# Mutations in a minibinder against an Acinetobacter type 1 fimbrial protein

An arginine projects from one strand of the binding site on the target, a type 1 fimbrial protein from an unclassified Acinetobacter. The starting 63-residue minibinder lays its first strand past this arginine and pairs its second with another target strand. All structures and binding outcomes here are computed; none comes from measurement.

Target sequence: MAQNIAFKGIHLSPISATDLDESDKTLLINKATGASVKHPVFIQISTPGGWNIVDLSAPWDTQARSIVYGTSNVARVGFRVSYFSKTGIVDAQDATARVNYTLHYN

Starting binder: MLRRLARRAFFWFEIEIPLRPRRGEEKRTFTLTMTLSGSGVAVEQDPNKDGDVRIRTRRPLED

Folding the sequences together gives this model.
């Protein structure tokens, strides 16, 4: 019996341990050169339709995943990106964050 | 300089993926770099610049 291969979803993971906040694994560290030392902004990813904030340290089996949708030969997966401030203050700063995403077909 | 924060989430990104894998591929990994500056929001995907997996950005209220 031939197995049908279908797109299952997207897993998000850190590129390295230094891309995630030490204590909160939902926060990507701002890697921009001009990031504020006193009041850094963090980047946080969530799934659409709610406040399902992605734990970037979670393995595929347990990580919250976005709904897969689309037509014909194309699937679509969306994510929401937000700023986060631990101190409640946002200094003027550029923000850059990076993350791996992996397509899972089976 | 930060984007205007009047909208709670400052952007969405959407990945368009082929429904069927290339031969022998059950997983494909990409690096996403998100940059926010005074010139706006940019999203870059590596290594697949010119391939079948594409990223689009959207504002939550306008599309």
């Amino acid at each position: 019996m031939a197995q049908n291969i279908a797109f299952k979803g997207i897993h998000l993971s850190p590129i390295s341990a230094t891309d995630l906040d030490e204590s909160d694994k939902t926060l990507l560290i701002n890697k921009a050169t001009g990031a504020s030392v006193k009041h850094p902004v963090f980047i946080q990813i969530s799934t659409p339709g709610g406040w399902n904030i992605v734990d970037l340290s979670a393995p595929w089996d347990t990580q919250a995943r976005s709904i897969v949708y689309g037509t014909s030969n194309v699937a679509r997966v969306g994510f929401r990106v937000s700023y986060f401030s631990k101190t409640g203050i946002v200094d003027a700063q550029d923000a850059t964050a990076r993350v791996n995403y992996t397509l899972h077909y089976n | 300089m930060l984007r205007r924060l009047a909208r709670r989430a400052f952007f969405w990104f959407e990945i368009e993926i082929p429904l069927r894998p290339r031969r022998g591929e059950e997983k494909r990994t990409f690096t996403l770099t998100m940059t926010l500056s005074g010139s706006g929001v940019a999203v870059e995907q590596d290594p697949n610049k010119d391939g079948d997996v594409r990223i689009r950005t959207r504002r939550p209220l306008e599309d």

Each step mutates the incumbent, the best design so far, and is compared with it.

## Step 1: A9L/L19P

The A9L/L19P change seems to do nothing for predicted binding. Binder L9 reaches target Y83, whereas alanine only grazed V81 and S82. In the following loop, binder P19 trades a backbone hydrogen bond with target N73 for bonds with target A6 and F7. Gains and losses may cancel, and neither mutation is kept.

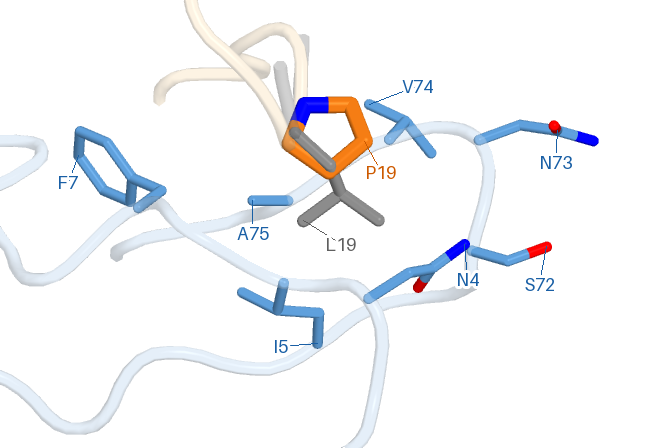
L19P near target I5, F7, N73 and V74, with the old side chain gray, the new one orange and target residues blue. Throughout, dashed lines are the polar contacts of just the one model drawn; the discussion ignores those that don't recur across predictions.

## Step 2: F11L/K27N

F11L/K27N is a predicted gain for binding. In the binder's first strand, L11 preserves phenylalanine's contact and backbone pairing with target V81. Loop residue N27 largely gives up lysine's contacts with target T102 and H104. Binder A6 and R7 gain hydrogen bonds to target S85 and Q44, which may explain the gain, although binder E14 loses its salt bridge to target R76. Neither mutation can be credited alone, and both enter the incumbent.

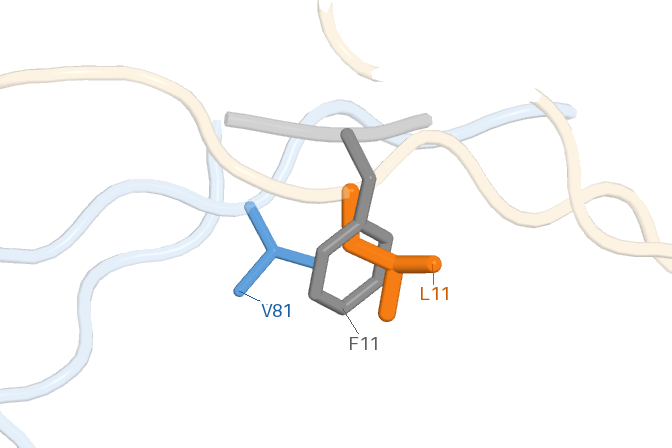
F11L beside target V81.

## Step 3: T29W/T31V

Predicted outcome of T29W/T31V: strongly destabilizes the complex. The binder's second-strand threonines hydrogen-bond to target T102 and N100, and the variant has no reliable placement. Lost hydroxyls or tryptophan's bulk could be responsible. The pair is discarded.

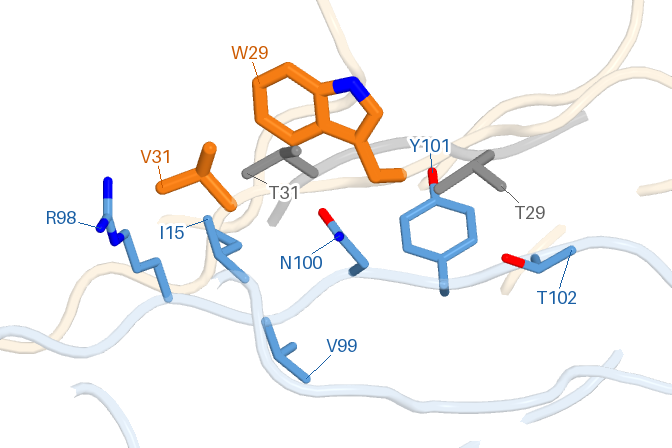
T29W/T31V laid onto the earlier pose, near target N100, Y101 and T102.

## Step 4: P21L

The P21L change seems to hurt predicted binding badly. Binder P21 rests against target Y105, while leucine finds no lasting contact, and binder P18 loses its hydrogen bond to that tyrosine. Proline's rigidity probably shapes this loop, and it stays.

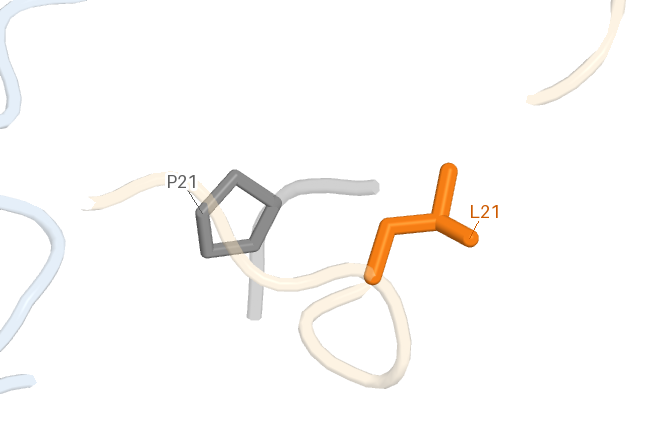
P21L, with the old binder laid onto the new pose and no target residue close enough to draw.

## Step 5: E16K

E16K is a predicted loss for binding. Binder E16, in the first strand, forms a salt bridge with target R76. Lysine still touches the arginine but brings a like charge, presumably replacing attraction with repulsion. Glutamate is retained.

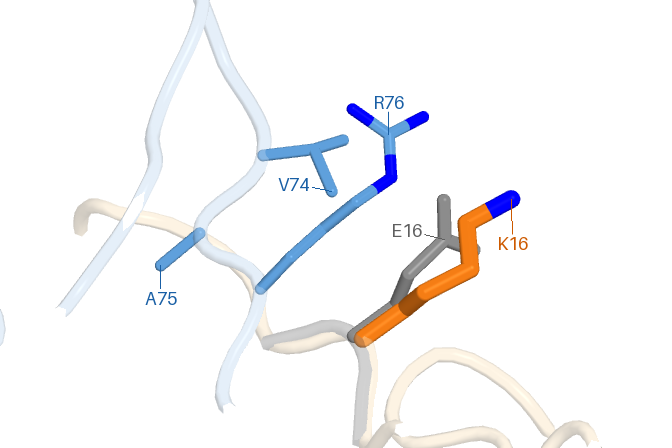
E16K near target V74, A75 and R76.

## Step 6: E14R

Predicted outcome of E14R: destabilizes the complex. Binder E14 hydrogen-bonds to target Y69 and lies against R76 and G78. Arginine forfeits that bond and sets another positive charge beside target R76, which likely explains its rejection.

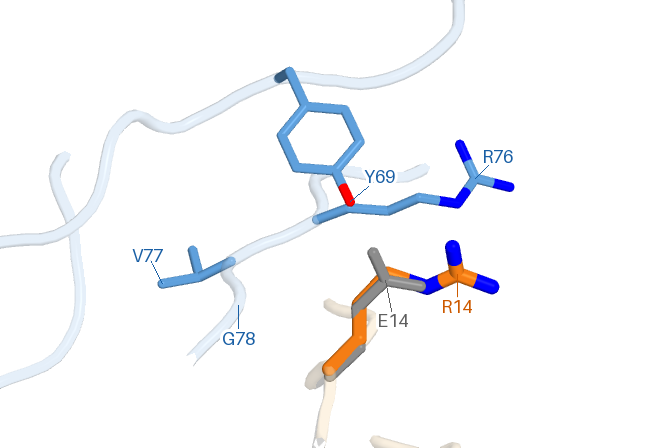
E14R near target Y69, R76 and G78.

## Step 7: I17R/S37N

The I17R/S37N change seems to hurt severely in the prediction. Binder I17 sits against target F7 and L103 and pairs with the A75 backbone; arginine loses all this and merely brushes N73. Binder loop position 37 makes little contact either way. A charge in a hydrophobic site is the likelier cause, though it is not isolated. Both mutations are dropped.

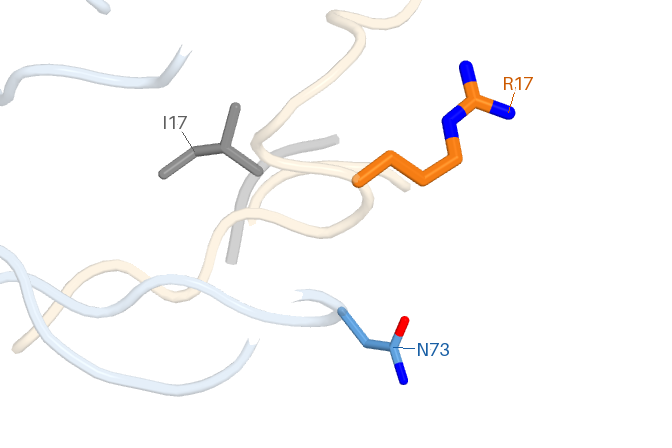
I17R near target N73, with the old binder laid onto the new pose.

## Step 8: E62F

E62F is a loss for computed binding and is not kept. Neither side chain at this position near the binder's C-terminus holds a target contact. Binder R7 loses its hydrogen bond to target Q44, but the contacts do not clearly explain the result.

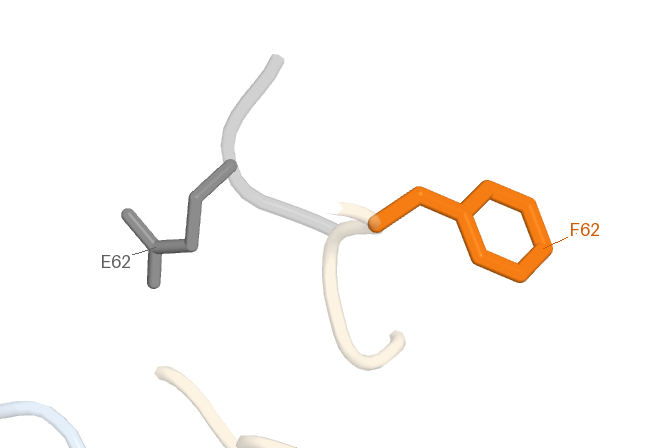
E62F, with the old binder laid onto the new pose and no target residue within drawing range.

## Step 9: F13I/L32D

Predicted outcome of F13I/L32D: greatly destabilizes the complex, which no longer has a dependable pose. Binder F13 contacts target F79 and V81 from the first strand, and L32 contacts target V99 and Y101 from the second. Burying aspartate there is probably costly, and isoleucine may fit less well than the ring. The effects cannot be separated, and the incumbent stands.

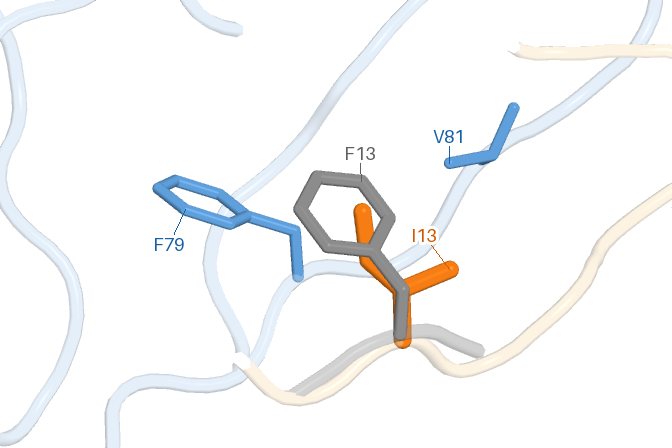
F13I beside target F79 and V81.

## Step 10: F13Y

The F13Y change seems to hurt predicted binding greatly. Tyrosine keeps the contacts with target F79 and V81, yet binder A6 and R7 lose their hydrogen bonds to target S85 and Q44. Local contacts do not explain so large a loss; the hydroxyl may be poorly accommodated in nonpolar surroundings. Phenylalanine remains.

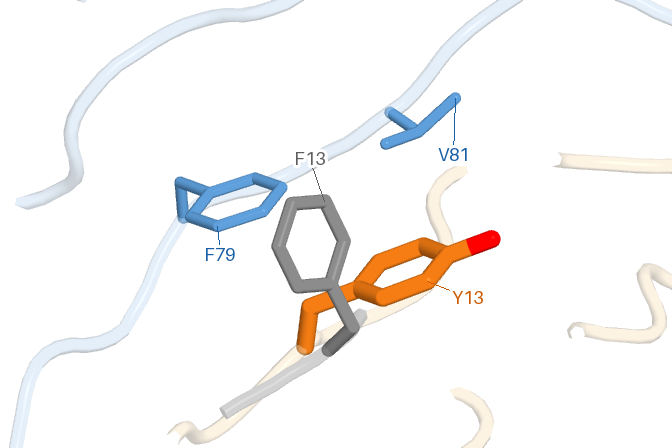
F13Y beside target F79 and V81.

## Step 11: F10P

F10P is a modelled loss for binding. Binder F10 touches target I43, V81, S82 and Y83 and pairs with the V81 backbone, whereas proline only skims V81 and S82. Lacking both the aromatic ring and an amide hydrogen, proline probably loosens the first strand. It is rejected.

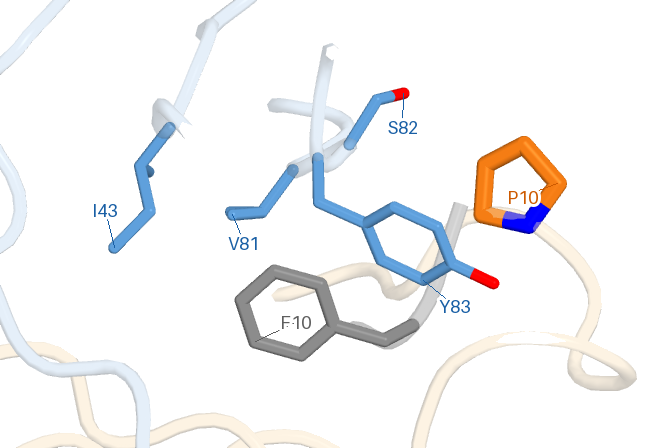
F10P near target I43, V81, S82 and Y83.

## Step 12: L36R

Predicted outcome of L36R: sharply destabilizes the complex. Binder L36, at the end of the second strand, contacts target Y83 and pairs with the A95 backbone. Arginine instead meets target Q93 and D94, apparently too polar for leucine's place. Leucine stays.

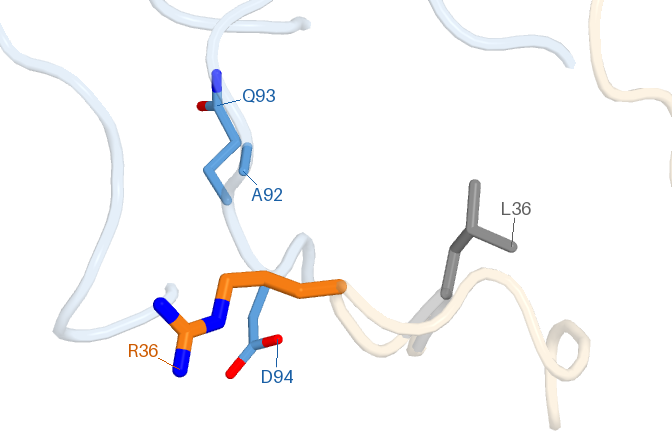
L36R near target A92, Q93 and D94, with the old binder laid onto the new pose.

## Step 13: E25A

The E25A change seems to help predicted binding. Neither side chain at this binder loop position makes lasting contact with the target, so the contacts leave the gain unexplained. E25A joins the incumbent.

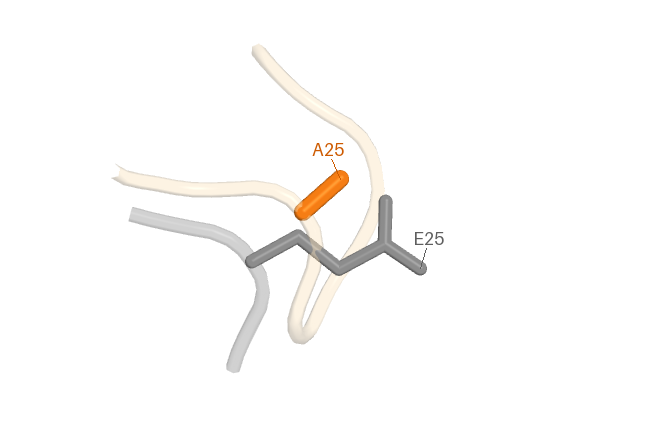
E25A, with no target residue near enough to draw.

## Step 14: R56V

R56V is a gain for predicted binding. Binder R56, in the fourth strand, holds a positive charge near target R76. Valine makes an uncharged contact with that arginine, and binder E14 recovers its salt bridge to it. Relief of repulsion is the likely reason, and R56V is carried forward.

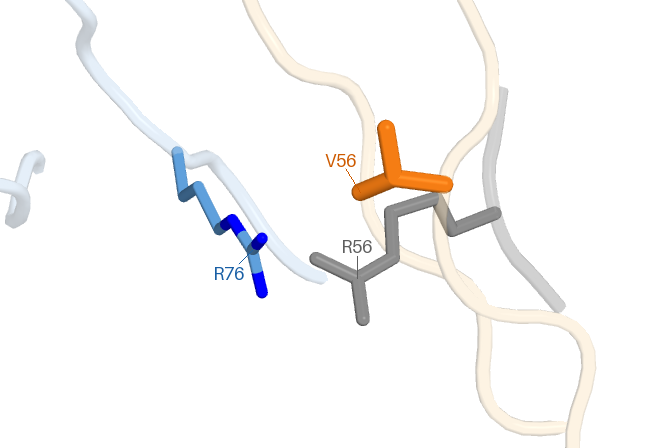
R56V beside target R76.

## Step 15: M34F

Predicted outcome of M34F: leaves the complex about as stable as before. In the binder's second strand, phenylalanine keeps methionine's backbone bonds and its contacts with target I43, I45, V81 and V99, but loses the side-chain contact with A97. Binder T35 also loses its hydrogen bond to target T96. The site appears to accept either hydrophobic residue, and methionine is retained.

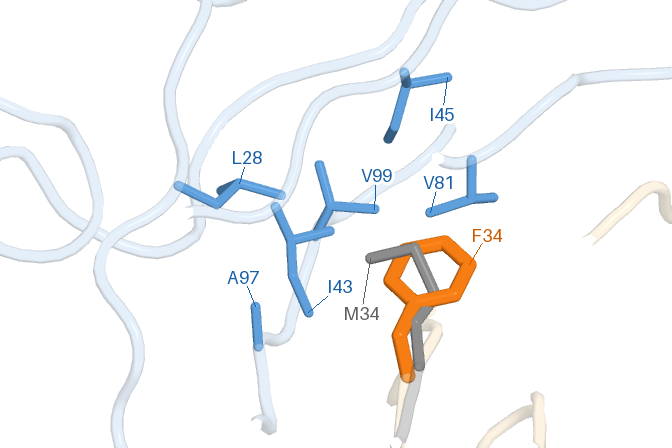
M34F among target I43, I45, V81, A97 and V99.

## Step 16: A6L

The A6L change seems to do nothing appreciable to modelled binding. Leucine, in the binder's N-terminal loop, keeps the backbone hydrogen bond with target S85 and adds a contact with F84. That contact apparently contributes little, and alanine stays.

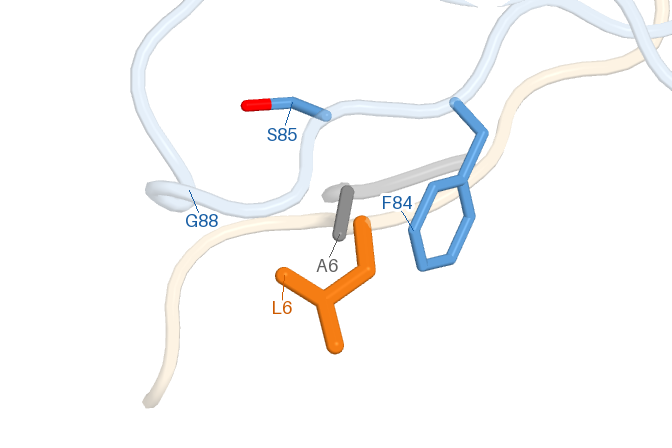
A6L near target F84, S85 and G88.

## The final design

The best design carries F11L/E25A/K27N/R56V. It is predicted to bind far better than the start, with a confidently modelled interface.

Final binder: MLRRLARRAFLWFEIEIPLRPRRGAENRTFTLTMTLSGSGVAVEQDPNKDGDVRIVTRRPLED

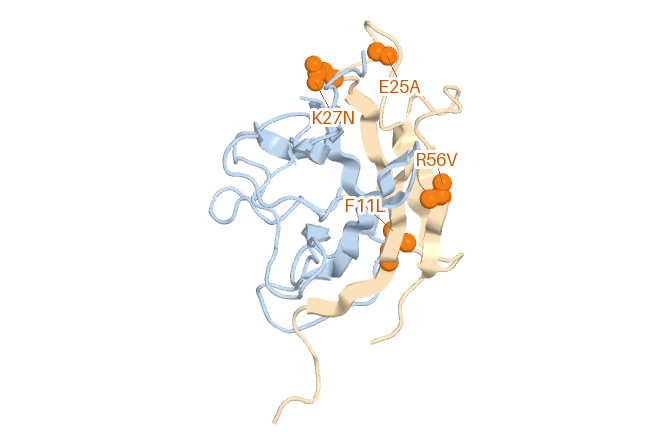
The final complex, with the target pale blue, the binder pale orange and side chains that differ from the start as orange spheres.

## What the target wants from a binder

The predictions favor two binder strands paired with the target backbone, one along A75 to Y83 and the other along A95 to L103. Hydrophobic binder side chains carry much of this interface: phenylalanine at 10 and 13, leucine at 36 and, on evidence from paired mutations, I17 and L32. Methionine and phenylalanine serve about equally at 34. Binder P21 is favored against target Y105, and the hydrogen-bonding threonines at binder positions 29 and 31 appear worth keeping.

Around target R76, the models prefer glutamate at binder positions 14 and 16 and neutral valine at 56. They disfavor positive charge near that arginine, charged residues at the hydrophobic positions, a hydroxyl on binder F13 and proline at binder position 10.